Mutating a minibinder against sulfur reduction protein DsrE

Target, sulfur reduction protein DsrE: MSDLKLVLHVSEADRWHAALGNLVNLTALDDVPDVRVVANGSAVYVLQGEHDQLSHMAKAAAKGVVFQVCQNSLKAHDIPEKALPEWAATVPNGVLALAEAQQGGFAYIKP

Starting binder: SPEEDESYLRKLLMVYGILVRGLINLVRKYREKQEELAEAKEDPDDVEEIKEELKDLIRRYIEQQQNVEKTLEKIQRQLERMRRQ

Predicted structure:
């Protein structure tokens, strides 16, 4: 198992395409790193309903990628937490989650 | 600012497109499941399972329609706000 830890920060709805490409490549490695995704800002809009990007996220989650969603961003966009897929966790503040991951040795990547 | 307002509108429109595509995919899944039902006529357990899956797809379609409508409402509010400036 890789000792690399990566936290991907997705803050805009139109950046999921790039982030998902990164997740596909990272989870296809022989030695998969510990990968976390923090979503805040307008990126949280994509985390509701049913669509292909959510299906790709679910596949990444099944491979061990941890998805953390900013509660403050959900509130700002009037999205209830129950609208999120069951594999996504919420955190009170996305910026703090990013800081905590980096203090824990995660390399910060913004796709 | 006008630039920030336009950027937000573009993001909402992109999300709207993603959700509508999801709605179209649910229609496709429903049609595919209906074909399975036509092929499974001789096994009552298979028929009942397929019927339950069809009911689930209808429920999911209705829920997705609500997501599309909510996003459209946000787009309409954003356009109204930008017009008043």
């Amino acid at each position: 198992m890789s000792d690399l830890k990566l936290v991907l920060h997705v803050s805009e709805a139109d950046r999921w395409h790039a982030a998902l490409g990164n997740l596909v490549n990272l989870t296809a490695l022989d030695d998969v790193p510990d990968v976390r995704v923090v979503a805040n800002g307008s990126a949280v809009y994509v985390l509701q309903g049913e669509h292909d990007q959510l299906s790709h996220m679910a596949k990444a989650a099944a491979k061990g990628v941890v998805f953390q969603v900013c509660q403050n961003s959900l509130k700002a966009h009037d999205i209830p937490e129950k609208a999120l897929p069951e594999w996504a966790a919420t955190v009170p503040n996305g910026v703090l989650a990013l800081a905590e991951a980096q203090q824990g040795g995660f390399a910060y990547i913004k796709p | 600012s006008p630039e920030e307002d336009e950027s937000y509108l573009r993001k909402l429109l992109m999300v709207y497109g993603i959700l509508v595509r999801g709605l179209i995919n649910l229609v496709r899944k429903y049609r595919e499941k209906q074909e399975e039902l036509a092929e499974a006529k001789e096994d009552p357990d298979d028929v009942e399972e397929i019927k339950e899956e069809l009911k689930d797809l209808i429920r999911r379609y209705i829920e997705q329609q609500q997501n599309v409508e909510k996003t459209l409402e946000k787009i309409q509010r954003q356009l109204e706000r930008m017009r008043r400036q």

Every structure and binding effect described here was predicted by computation, not measured.

Round 1. G22->S/R60->T was made in the starting binder, the first baseline. G22, on binder helix 1, only grazed target E50 and H51, while R60, on helix 2, lay against E50 and formed a salt bridge with it. Incorporating the pair was predicted to reduce affinity, and it was dropped. No reliable pose emerged. Threonine is short and uncharged, so losing the salt bridge was a plausible cause, though the serine could also have contributed.

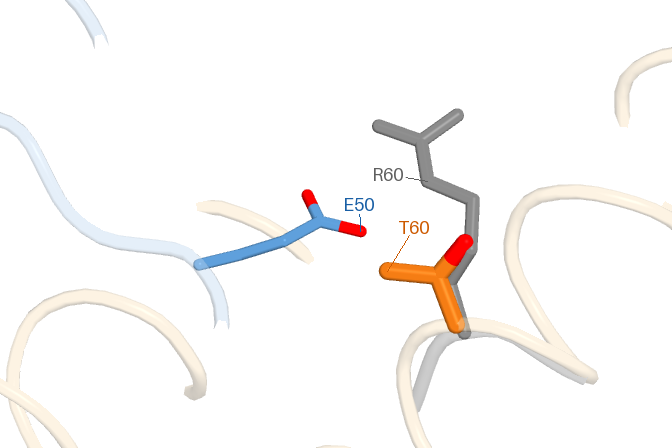
R60->T near target E50, with the variant laid onto the baseline pose, the old side chain in gray, the new one in orange and target residues in blue. Throughout, dashed lines are the polar contacts of just the one model drawn; the text follows the consensus of the predictions, so the two can differ.

Round 2. Q64->R/K74->E changed two residues on helix 2. Q64 had touched target E50 and hydrogen-bonded to its backbone. K74 had rested on target Y45, with hydrogen bonds to it and to the H77 backbone. These mutations, when placed in the baseline, shifted predicted binding very unfavorably and were discarded. The model could not place the binder with confidence. Glutamate cannot donate lysine's hydrogen bonds and might have been repelled by nearby target D78, but its effect could not be separated from that of R64.

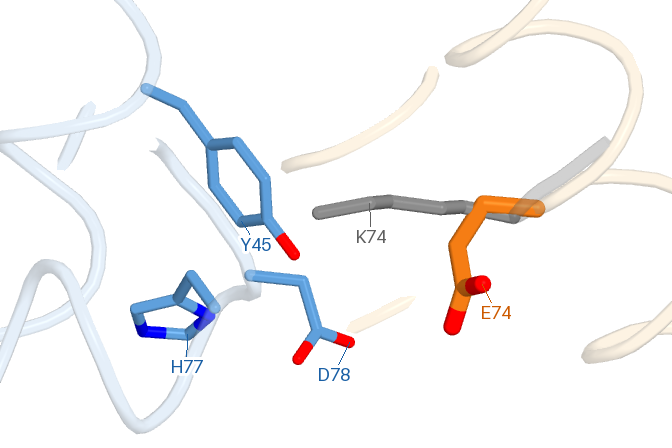
K74->E near target Y45, H77 and D78, with the variant laid onto the baseline pose.

Round 3. L12->I/R60->E altered the helix 1 leucine that leaned on target Y45 and the arginine paired with target E50. Predicted binding, given these mutations, dropped sharply, so the baseline stood. The pose was uncertain. Putting one carboxylate opposite another seemed a likelier cause than exchanging leucine for its isomer.

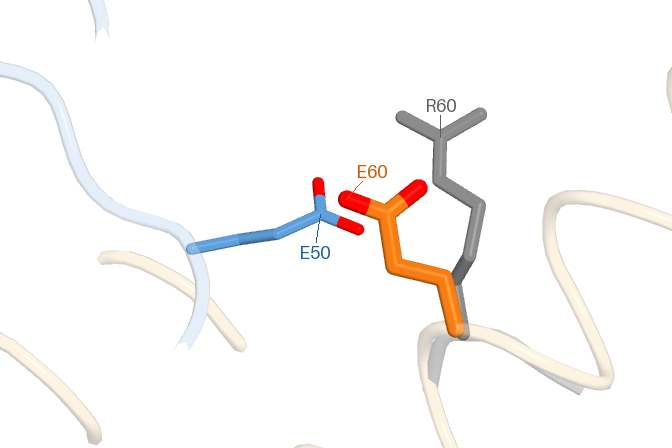
R60->E near target E50, with the variant superimposed on the baseline pose.

Round 4. I18->V/R60->F shortened the helix 1 side chain that touched target H51 and put an aromatic ring in place of the arginine facing target E50. Incorporating both was predicted to reduce affinity greatly, and neither was kept. No trustworthy complex was obtained. Phenylalanine offers a carboxylate no countercharge, and valine may have fallen short of H51.

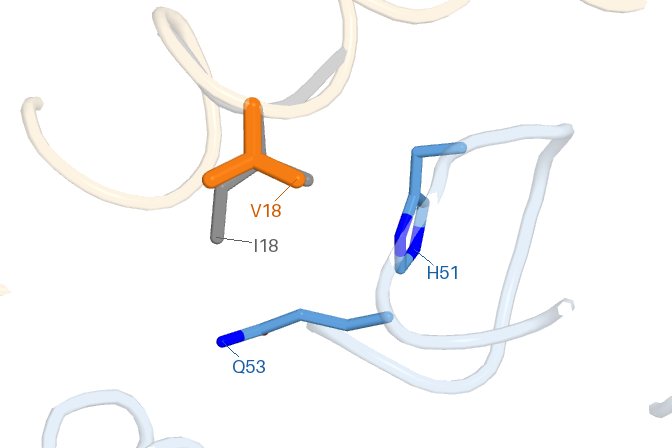
I18->V near target H51 and Q53, with the variant laid onto the baseline pose.

Round 5. R60->E/Q64->E replaced both helix 2 residues that held target E50, one by its side chain and one by its backbone. The pair, when placed in the baseline, shifted computed binding strongly for the worse and was set aside. The binder had no well-defined position. Two new negative charges beside an acidic loop probably repelled it, and neither side chain could donate the former hydrogen bonds.

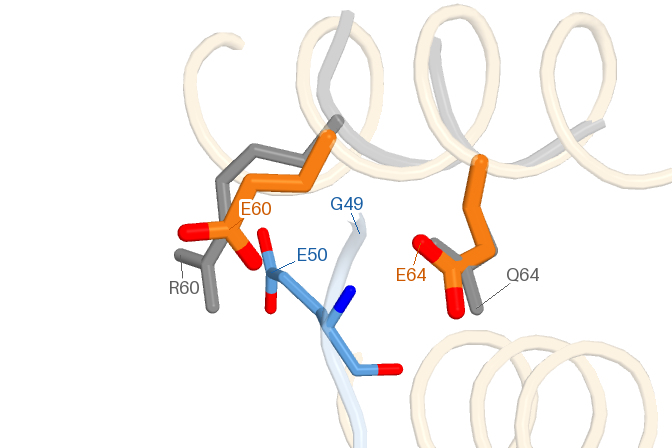
R60->E and Q64->E near target G49 and E50, with the variant overlaid on the baseline pose.

Round 6. Y8->M/L12->K changed two helix 1 residues that lay against target Y45, to which Y8 also made a hydrogen bond. Predicted binding, given these mutations, rose greatly, and the variant became the baseline. M8 touched target S42 and H77 instead, while K12 stayed on Y45. Binder R60 lost its packing against target E50 but kept the salt bridge. Flexible methionine may have fitted this spot better than a rigid ring, although the two mutations were not tested apart.

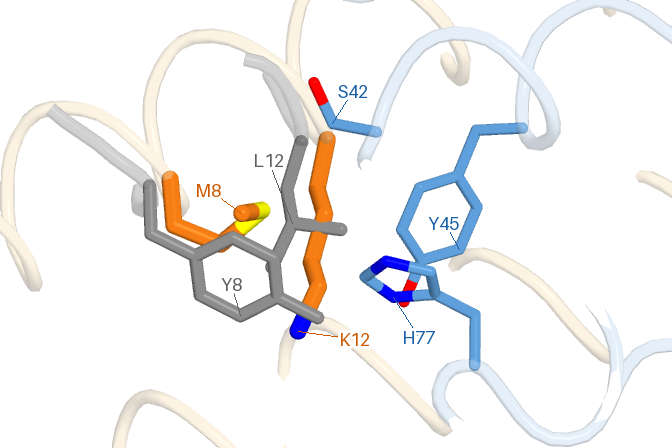
Y8->M and L12->K with target S42, Y45 and H77.

Round 7. V15->A trimmed another helix 1 residue resting on target Y45. Incorporating it was predicted to reduce affinity, so valine stayed. A15 still touched Y45, and binder K11 and K74 gained contacts with target S42 and D78, respectively. Those additions evidently did not compensate, perhaps because a lone methyl group covered less of the tyrosine ring.

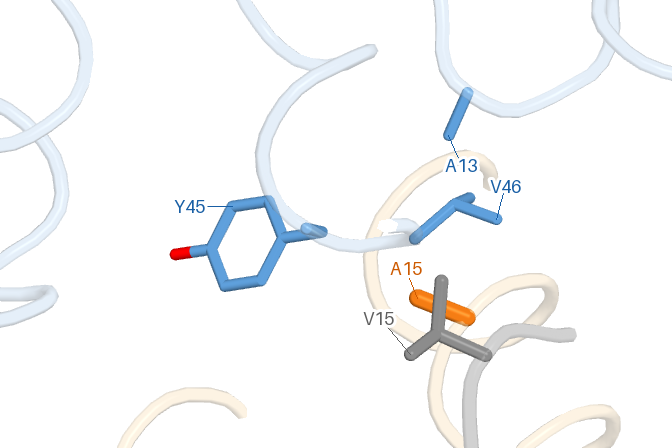
V15->A with target A13, Y45 and V46.

Round 8. N67->L replaced a helix 2 asparagine that sat against target G49. This mutation, when placed in the baseline, shifted predicted binding favorably and was carried forward. L67 lay against Q48, the neighboring residue in the same target loop. Leucine could plausibly cover the nonpolar part of that glutamine without burying a polar amide of its own, and it also favors a helix more than asparagine does.

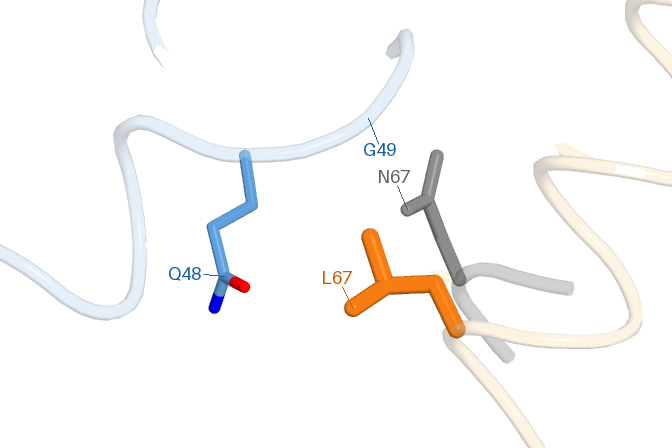
N67->L with target Q48 and G49.

Round 9. R60->H changed only the arginine, which in this baseline both packed against target E50 and formed a salt bridge with it. Modelled binding, given histidine, dropped steeply, and R60 was retained. H60 still touched E50 and hydrogen-bonded to it, but the salt bridge was gone. A shorter, mostly neutral side chain appeared to be a poor substitute for the charge pair.

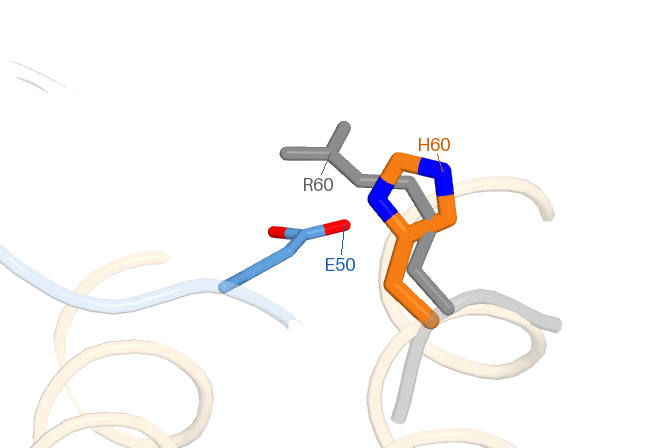
R60->H with target E50.

Round 10. R60->E/L67->M reversed the charge facing target E50 and exchanged the leucine on target Q48. Incorporating the pair was predicted to reduce affinity severely, and the baseline was unchanged. No dependable pose was found, as with every earlier variant carrying E60. Repulsion from E50 was the likely reason, so little could be learned about methionine at position 67.

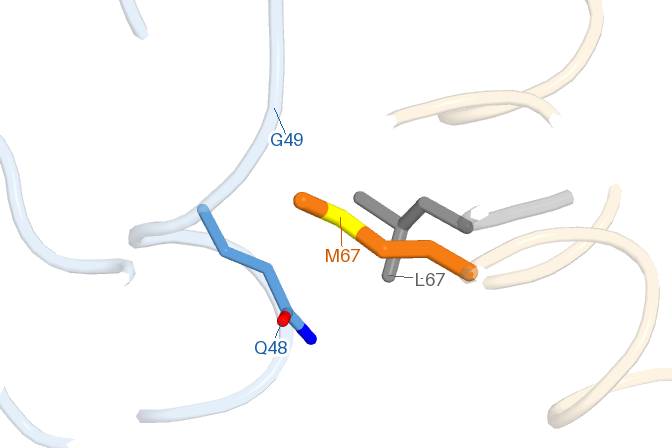
L67->M near target Q48 and G49.

Round 11. N25->S/L26->M changed adjacent helix 1 residues. N25 had hydrogen-bonded to target D52, and L26 had touched target E50. These mutations, when placed in the baseline, shifted predicted binding unfavorably and were not kept. M26 preserved the E50 contact, whereas S25 had no persistent partner. Serine was probably too short to reach D52, though a cost from methionine could not be excluded.

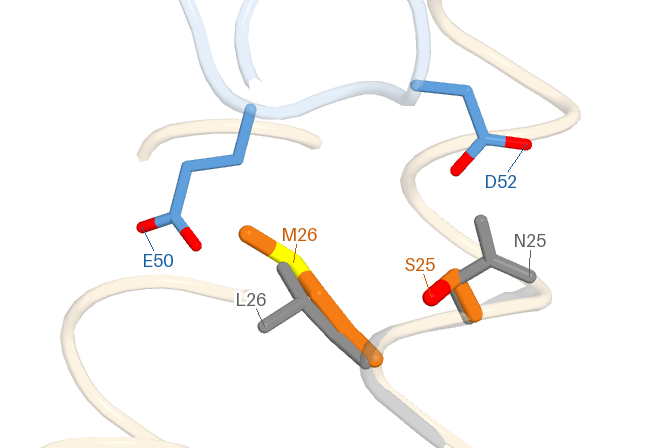
N25->S and L26->M with target E50 and D52.

Round 12. R60->K/L67->K put lysine in place of both the arginine paired with target E50 and the leucine on target Q48. Predicted binding, given the two lysines, dropped heavily, and the variant was discarded. The binder took a different pose, in which neither lysine held a lasting contact with the target. Keeping a positive charge at position 60 was not enough in this pair, and a charge at 67 may have disrupted the nonpolar contact there.

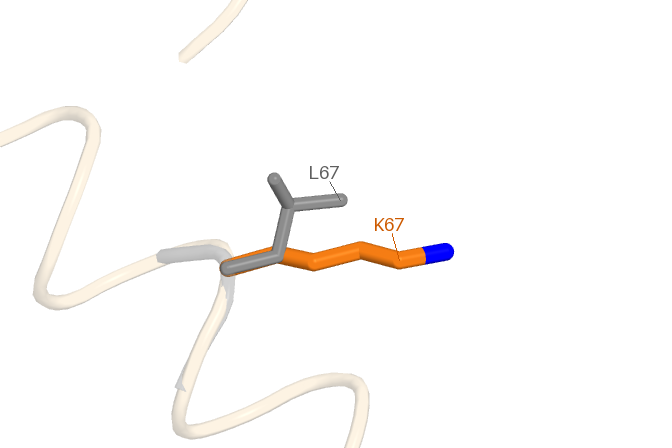
L67->K, with the old binder laid onto the new pose and no target residue close enough to draw.

Round 13. K11->Q/I24->P changed two helix 1 residues. K11 had touched target E12 and D14 and formed a salt bridge with E12, while I24 had no regular target contact. Incorporating both was predicted to reduce affinity greatly, so neither was adopted. Q11 still touched E12 and hydrogen-bonded to target S42 and the A13 backbone, but the salt bridge disappeared, as did the contact of binder M14 with A13. P24 made no stable contact either. The lost charge, a proline distorting the helix, or both could have been responsible.

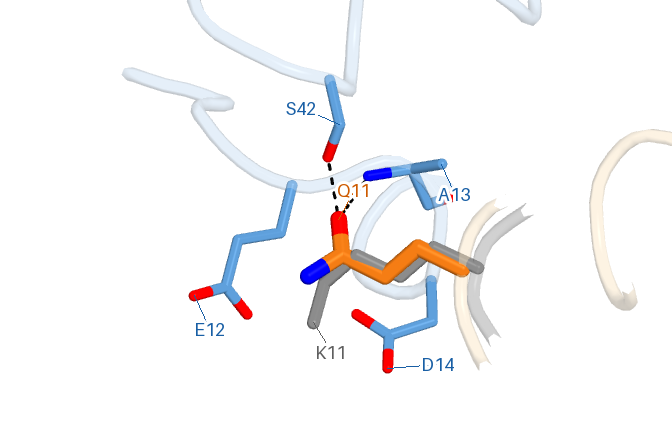
K11->Q with target E12, A13, D14 and S42.

Round 14. Q64->N shortened the glutamine that lay against target E50 and hydrogen-bonded to its backbone. The mutation, when placed in the baseline, shifted computed binding unfavorably, and Q64 remained. N64 kept the hydrogen bond but packed against target G49 instead, and binder K29 gained a salt bridge with E50. These contacts did not clearly explain the loss; asparagine's shorter reach or lower helix preference may have mattered.

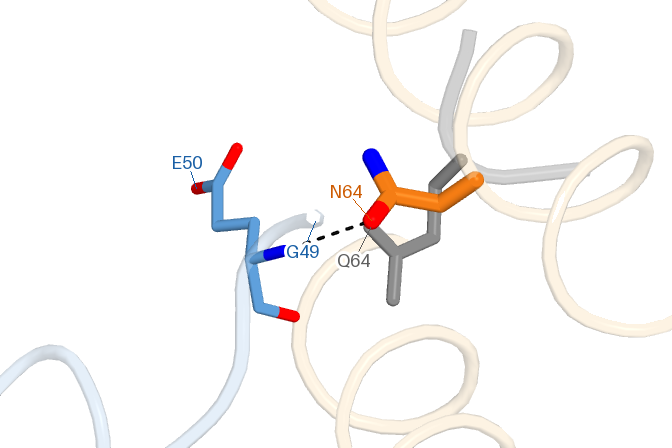
Q64->N with target G49 and E50.

Round 15. R60->K exchanged the arginine paired with target E50 for lysine, with no accompanying mutation. Predicted binding, given this change, dropped, and arginine stayed. K60 touched E50 without forming a salt bridge, suggesting that arginine's reach and broad guanidinium group mattered as well as its charge. The loss was smaller than in round 12, which implied that L67->K had added to the damage there.

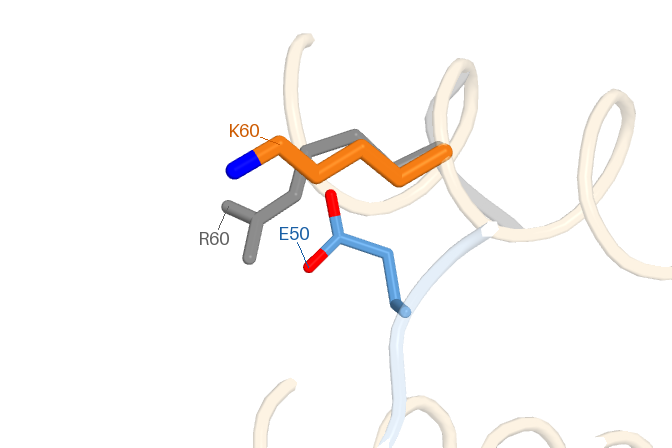
R60->K with target E50.

Round 16. Q76->M replaced a helix 2 glutamine that had no consistent contact with the target. Incorporating it was predicted to leave affinity about the same, and the baseline was kept. M76 also stayed clear of the target, which probably explained the indifference.

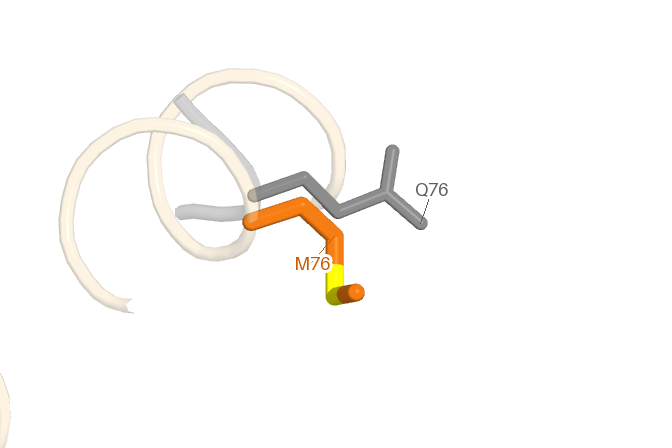
Q76->M, with no target residue close enough to draw.

Round 17. K12->L/I50->L restored the original leucine where lysine had rested on target Y45, and changed binder I50, a helix 2 residue with no lasting target contact. The pair, when placed in the baseline, shifted predicted binding favorably and became the new baseline. L12 lay against Y45, and binder L50 remained off the interface. Binder K70 gained a hydrogen bond to the target D78 backbone, and K74 gained a salt bridge with D78. Leucine may have suited the tyrosine ring better, or L50 may have steadied the helix. The result hinted, without proof, that M8 had supplied the gain in round 6.

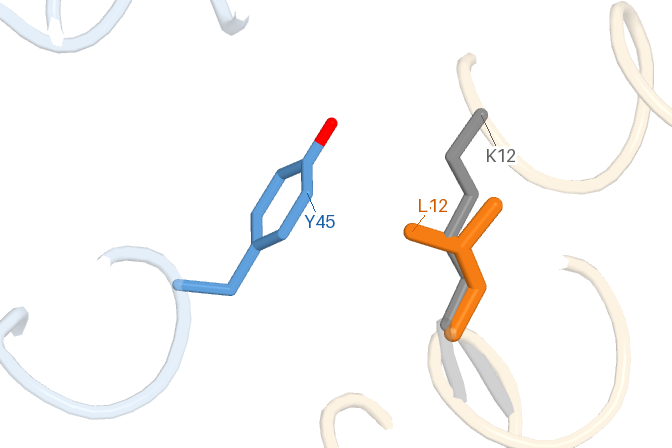
K12->L with target Y45.

Round 18. Q76->M was made in the updated baseline, where the glutamine still had no stable target partner. Predicted binding, given methionine, stayed about level, and the mutation was not adopted. M76 again formed no persistent contact, consistent with a position outside the interface.

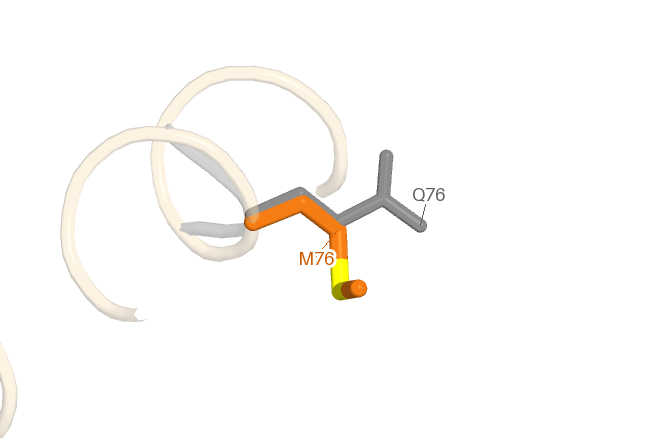
Q76->M in the updated baseline, with no target residue near enough to show.

The best design overall came from round 17 and carried Y8->M/I50->L/N67->L relative to the start. It was predicted to bind far better than the starting binder, with a confidently modelled interface.

Final binder: SPEEDESMLRKLLMVYGILVRGLINLVRKYREKQEELAEAKEDPDDVEELKEELKDLIRRYIEQQQLVEKTLEKIQRQLERMRRQ

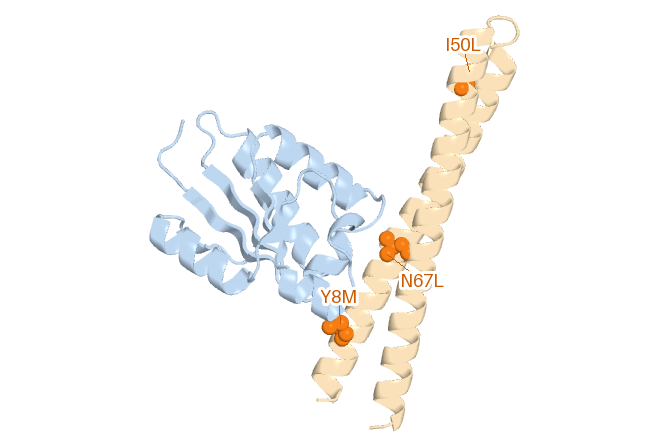
The final complex, with the target in pale blue, the binder in pale orange and the side chains that differ from the start as orange spheres.

Against this target, the predictions favored nonpolar packing on Y45 and Q48, together with positive charges facing its acidic loops. The best-supported preference was arginine at binder position 60, paired with target E50. Even lysine and histidine fell short. Glutamine at 64 was preferred to asparagine for holding the E50 backbone, and leucine at 67 was preferred to asparagine beside Q48. Target Y45 was covered by binder L12, V15 and K74, with valine favored over alanine at 15.

Other positions were supported by final contacts or paired mutations alone. Binder K11 paired with target E12, K74 with D78, and K70 hydrogen-bonded to the D78 backbone. Nonpolar binder M14, I18 and L26 rested on target A13 and D14, H51 and E50, respectively. M8 and L50 arrived with predicted gains, but neither was tested alone or was among the final contacts, and position 76 tolerated methionine without benefit. The predictions argued against replacing R60 or shortening the side chains at 15 and 64. Less directly, they also disfavored acidic residues facing target E50 or D78, lysine at 67, serine at 25 and proline within helix 1.